Designing a minibinder for an Acidobacteriota four helix bundle protein

The target, a four helix bundle protein from Acidobacteriota: MAAPELLERTHVFALAVLRFCRRLPHSPEAREAAAQLRRAANSVRSNYRAARRGRSRAEFQAKLGIVFEEADECAGWLEYLRDGNIRHDPALVEEARALARIFAKAVKTTRANTIRLRNLPSS

The starting binder: MSKKDIANLEYETLEAKMIGLQFFMVDLIAKIESSSKKNPKKYKKAKKKLKKAKNIYKKLLKKVKKVVKKMKK

In silico complex, binder last:
Amino acid sequence: MAAPELLERTHVFALAVLRFCRRLPHSPEAREAAAQLRRAANSVRSNYRAARRGRSRAEFQAKLGIVFEEADECAGWLEYLRDGNIRHDPALVEEARALARIFAKAVKTTRANTIRLRNLPSS
Amino acid sequence: MSKKDIANLEYETLEAKMIGLQFFMVDLIAKIESSSKKNPKKYKKAKKKLKKAKNIYKKLLKKVKKVVKKMKK
Repeated sequence: MAAPELLERTHVFALAVLRFCRRLPHSPEAREAAAQLRRAANSVRSNYRAARRGRSRAEFQAKLGIVFEEADECAGWLEYLRDGNIRHDPALVEEARALARIFAKAVKTTRANTIRLRNLPSS
Repeated sequence: MSKKDIANLEYETLEAKMIGLQFFMVDLIAKIESSSKKNPKKYKKAKKKLKKAKNIYKKLLKKVKKVVKKMKK
């Protein structure tokens, strides 16, 4: 099946993060970073999947905002682990940054063109 | 069918089109990011498609504004 590139890409990213975290040392600082990184990466995957299943533009935009924040957080934790000399995966850092850039632009593109329709009368 | 019912149907039709267009635009953004230096032809194609999609989205948004006004009376 030809899945939308980004659905598969965010899934693969989350799995790559999971494998990366398995290779981290068990020190307190590494364990804390691993927990946060796994949570953030899974949130990228799950919230983008939820965004594709949403039935309103408002829901899509809200989910995209979350996906962006979590992708950016992934990049932050990966850079923290690199700069702290704990473990570095340059391809994974680059992928987290690319996803953050993609979703930042997606938020801007869809938010700038959205009207809130919350106060429409129902019938 | 009332005028309000007709306006509600128009709104739902426009919303569905715009949701699909949002998916399309986000996928194009991902293609543009991944294809910049490595595939100039694919990059240019995706940028053209995104520009067209943004223009269509703007036009649909204007239609939504008009339909919303009908729904509010």

All structures and outcomes here are computed predictions, not measurements.

1. Does E15→Y in the binder retain, exceed or fall short of the binding of the baseline, meaning the best design so far? Result: It is predicted to fall far short. E15, in the binder's first helix, forms a salt bridge with target R57 and a hydrogen bond to its backbone. With tyrosine, no reliable bound arrangement emerges, probably because the charge pairing is gone.

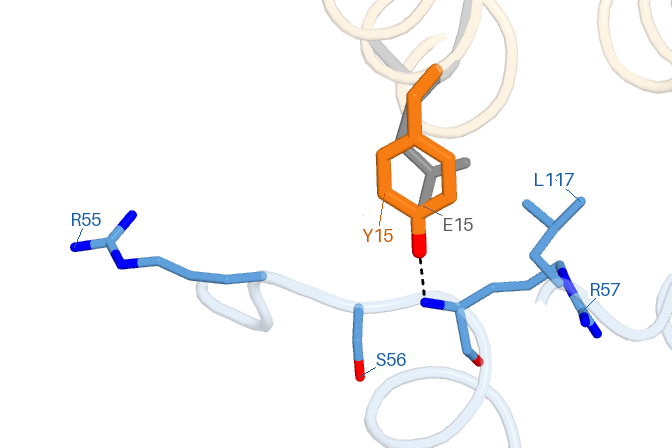
E15→Y near target S56 and R57, with the old side chain gray, the new one orange and target residues blue. Each close-up shows one of several predicted models, with close polar atoms joined by dashes; a bond that most other predictions lack is treated as absent in the text.

2. Which way does binding move with A30→K? Result: Sharply downward, by prediction. Binder A30, in the first helix, nestles against target L6 and I102, whereas the lysine variant finds no convincing fit. A long, charged side chain probably cannot be accommodated in this tight, nonpolar spot.

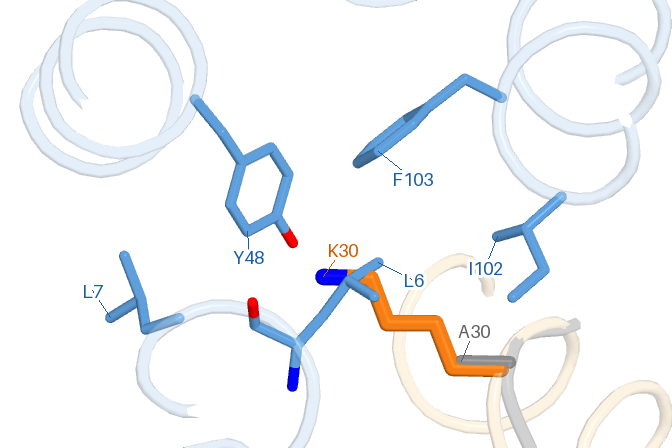
A30→K, laid onto the earlier design's pose, near target L6 and I102.

3. Could M18→Y strengthen the binder's hold? Result: No, predicted binding stays about level. Methionine and tyrosine both lean on target R57 from the first helix, so exchanging one bulky side chain for another seems to add nothing.

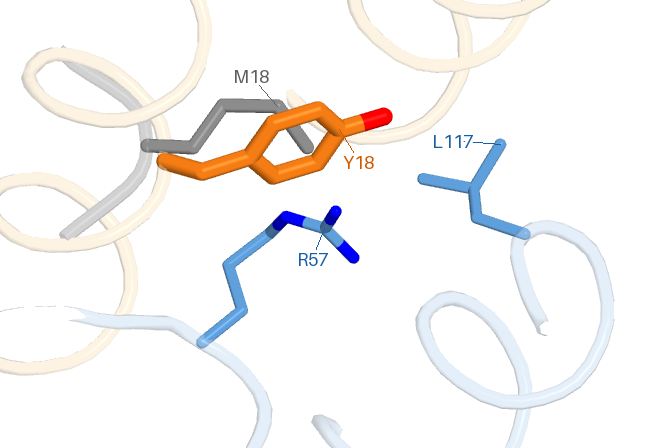
M18→Y beside target R57 and L117.

4. Should K4→R + L61→W + K72→Y be adopted? Result: It is optional, as predicted binding hardly changes, and the baseline stays. Binder position 4 has no lasting contact either way, and position 72 only grazes the target. In the second helix, W61 extends leucine's contact with target N113 to R57, T114 and I115. Binder S34 gains a hydrogen bond to target R9, while binder V26 leaves target Y48. Gains and losses may cancel.

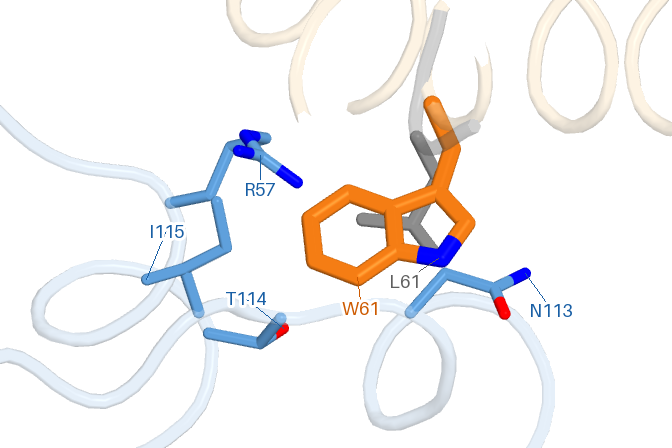
L61→W among target R57, N113, T114 and I115.

5. Should we expect M18→A to bind worse than the baseline? Result: No, it is predicted to bind far better, and it becomes the baseline. Alanine still touches target R57, and in the binder's second helix Y57 now reaches target T110 and L61 reaches target R57. Removing bulk, which tyrosine did not do, may let that helix settle closer.

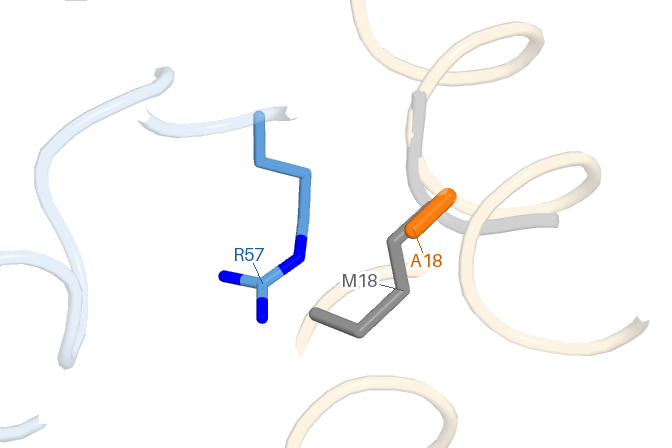
M18→A beside target R57.

6. Is E33→R harmful or helpful? Result: Very harmful, the prediction suggests. Binder E33, in the first helix, forms a salt bridge with target R101 and rests on I102. The arginine variant yields no dependable complex, plausibly because attraction to R101 turns into repulsion.

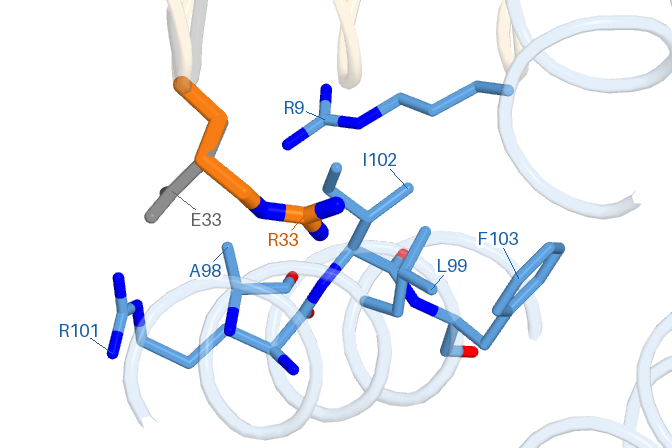
E33→R, laid onto the earlier design's pose, near target R9, R101 and I102.

7. Does K65→E match, beat or trail the baseline? Result: It roughly matches it in predicted binding and is not kept. Neither side chain makes a persistent contact from this second-helix position, which may be why reversing the charge matters so little.

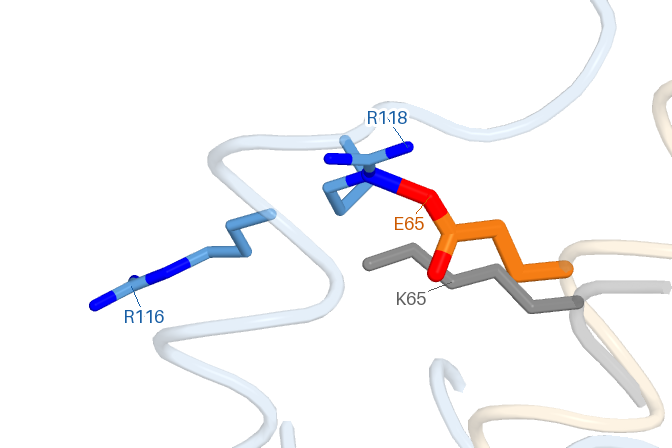
K65→E with target R116 and R118.

8. In which direction does E33→D + Y57→K + L61→I move binding? Result: Steeply downward, in the model. Binder D33 keeps the salt bridge to target R101, and I61 trades target A112 for N113. Binder K57 keeps the hydrogen bond to the target's T110 backbone but rests on N113 instead of T110, and binder M25 leaves target T109. An added positive charge near target R57 may be costly, but no replacement is tested alone.

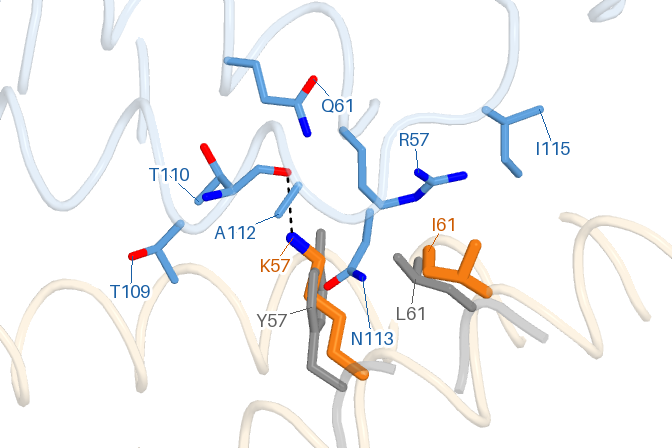
Y57→K + L61→I near target R57, T110, A112 and N113.

9. Might F23→T improve binding? Result: No, it is predicted to weaken it greatly. Binder F23, midway along the first helix, lies against target R52 and F60, while threonine holds on to nothing. The binder shifts, and its Y57 and L61 lose their contacts with target T110 and A112 respectively. The ring appears to anchor the whole arrangement.

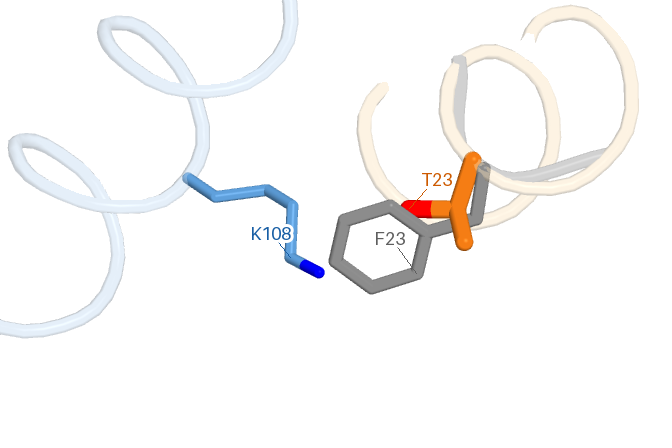
F23→T, with the old binder laid onto the new pose and target K108 drawn.

10. Is I19→D + F23→Y + K54→H worth adopting? Result: No, it seems to undermine predicted binding. Binder I19, in the first helix, covers the target's R55–R57 loop, whereas aspartate offers only a hydrogen bond to the R57 backbone, and binder E15 loses its own bond there. Y23 keeps the ring contacts, and H54, in the second helix, adds a hydrogen bond to the target's T109 backbone. Lost packing on the loop is a plausible cause, though not isolated.

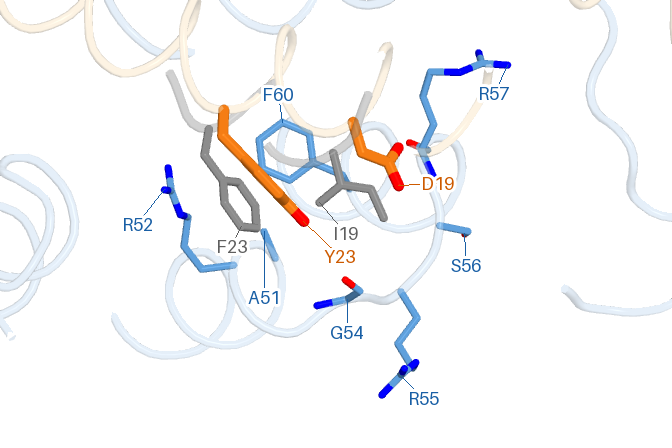
F23→Y + I19→D near target R52, R55, S56, R57 and F60.

11. Would S34→W bind less well than the baseline? Result: No, it is predicted to bind better and becomes the baseline. Binder S34, in the first helix, makes a hydrogen bond to target R9. Tryptophan instead spreads across target A3, P4 and R9. Its broad ring probably buries enough surface near the target's N-terminus to outweigh the lost bond.

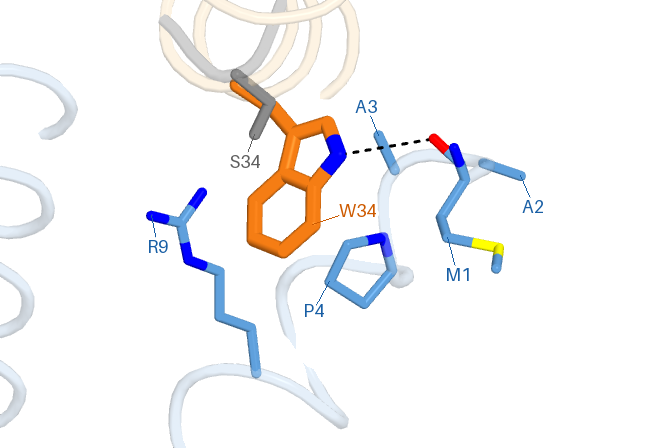
S34→W against target A3, P4 and R9.

12. Does E15→W help or harm? Result: It harms predicted binding severely. Tryptophan lies against target S56 and R57 but gives up glutamate's salt bridge and hydrogen bond, and binder A18 and L19's precursor, I19, both lose touch with target R57. As with tyrosine, aromatic bulk seems a poor substitute for negative charge here.

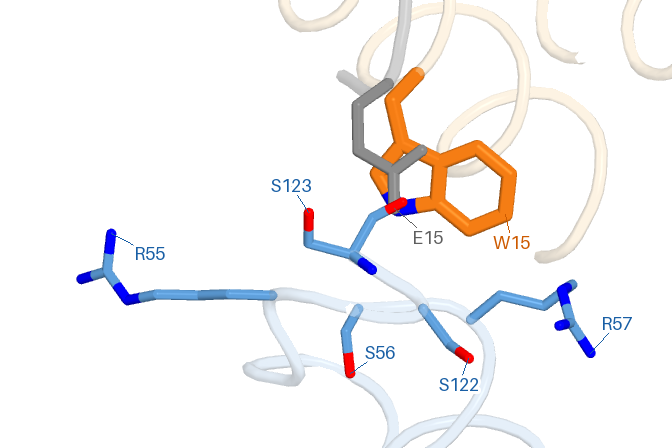
E15→W beside target R55, S56 and R57.

13. Does K4→R + K31→E + E33→Y equal, exceed or fall below the baseline? Result: It falls below it in the prediction. Binder R4 stays clear of the target, and E31, in the first helix, gains a hydrogen bond to the target's A3 backbone. Binder E33 by now pairs with target R9 as well as R101. Tyrosine rests on target R101, I102 and K105 but forfeits those salt bridges, the likeliest cost among these changes.

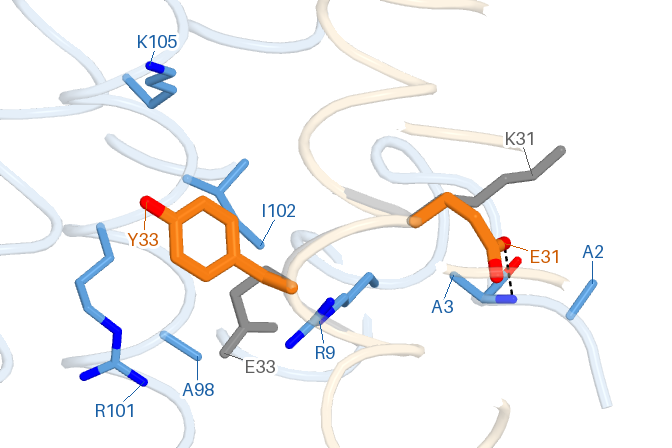
E33→Y + K31→E near target A3, R9, R101, I102 and K105.

14. Where does binding go with F23→H + V26→L + E33→A? Result: Downward, as modelled. Binder H23 keeps its neighbours and adds a hydrogen bond to target R52. L26, also in the first helix, keeps target Y48 and F60 and trades A106 for L6, L64 and F103. Binder A33 touches only target I102. The missing salt bridges may outweigh the added contacts, although the replacements cannot be judged separately.

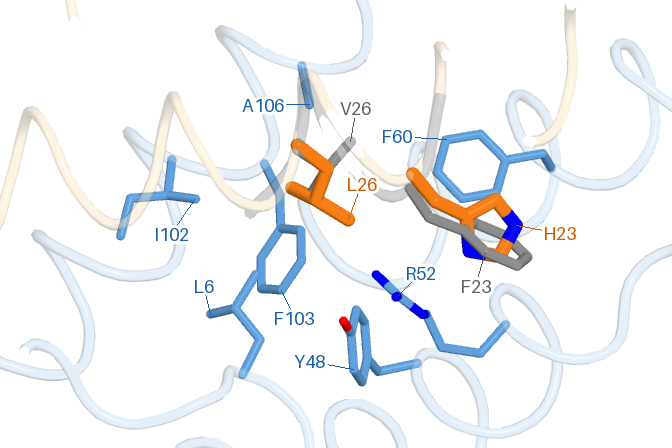
V26→L + F23→H among target L6, Y48, R52, F60 and F103.

15. Could I19→L + L61→N + K72→N raise affinity? Result: Yes, predicted binding improves, and this becomes the baseline. Binder L19 still covers the target's R55–R57 loop and also reaches F60. N61 exchanges nonpolar contact for a hydrogen bond to target R57. N72, at the end of the second helix, meets target L117 and R118 and makes a backbone hydrogen bond to R118, where lysine had no stable contact. Binder E15 loses its bond to the target's R57 backbone but keeps the salt bridge. The credit belongs to the set as a whole.

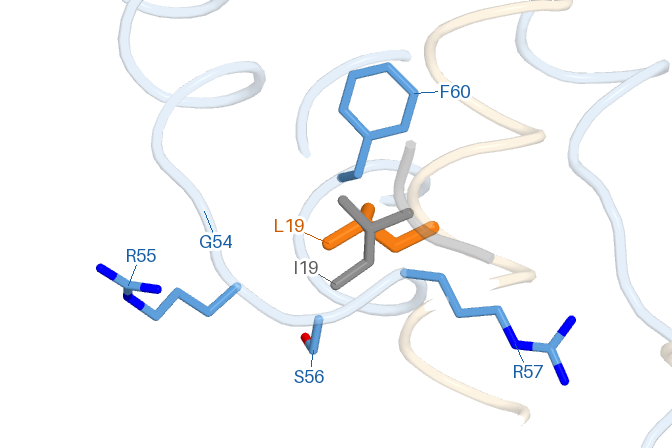
I19→L beside target R55, S56, R57 and F60.

16. Should Y57→E be taken up? Result: It is optional, since predicted binding is about the same, and the baseline stays. Binder Y57 makes hydrogen bonds to target R57 and the T110 backbone. Glutamate instead forms a salt bridge with target R57 and a hydrogen bond to N113, while binder M25 and K54 lose target T109. The exchange seems roughly even.

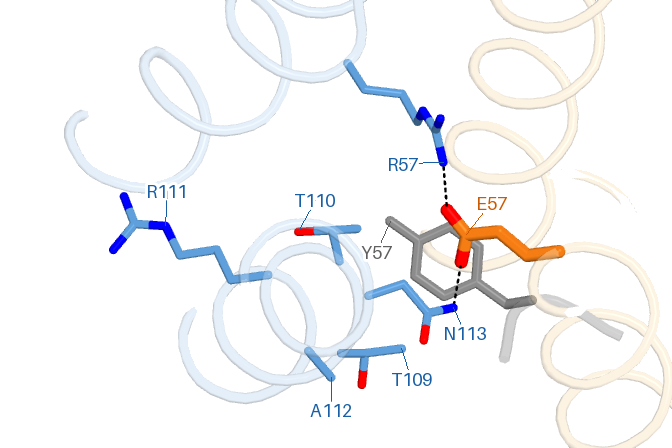
Y57→E near target R57, T109, T110 and N113.

The best design carries M18→A + I19→L + S34→W + L61→N + K72→N and is predicted to bind far better than the start.

Its sequence: MSKKDIANLEYETLEAKALGLQFFMVDLIAKIEWSSKKNPKKYKKAKKKLKKAKNIYKKLNKKVKKVVKKMNK

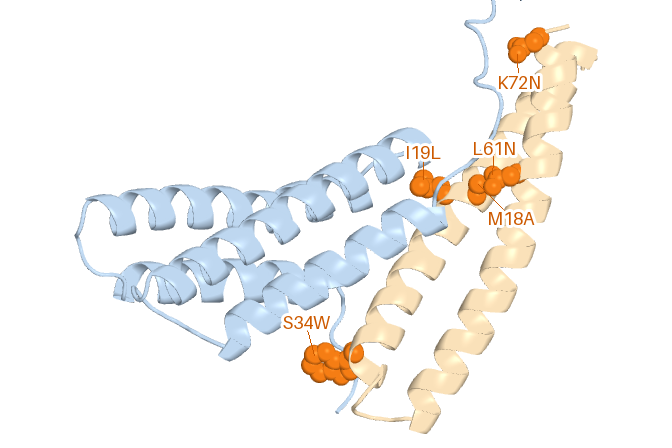
The final complex, with the target pale blue, the binder pale orange and side chains that differ from the start as orange spheres.

For this target, the predictions favor a first helix with glutamate at binder positions 15 and 33, facing target R57 and target R9 and R101 respectively. Between them, they favor a small residue at 18, a nonpolar one at 19 over the target's R55–R57 loop, an aromatic ring at 23 against target R52 and F60, and alanine at 30 against target L6 and I102. Binder V26 and I29 fill out this nonpolar face, and tryptophan at 34 extends it toward the target's N-terminus.

On the second helix, tyrosine or glutamate at 57 can engage target R57. Asparagines at 61 and 72 are favored as part of a set with L19, and position 65 appeared tolerant. The predictions argue against aromatics at 15, bulk at 18, a long charged residue at 30, a small one at 23, and removing or reversing the negative charge at 33.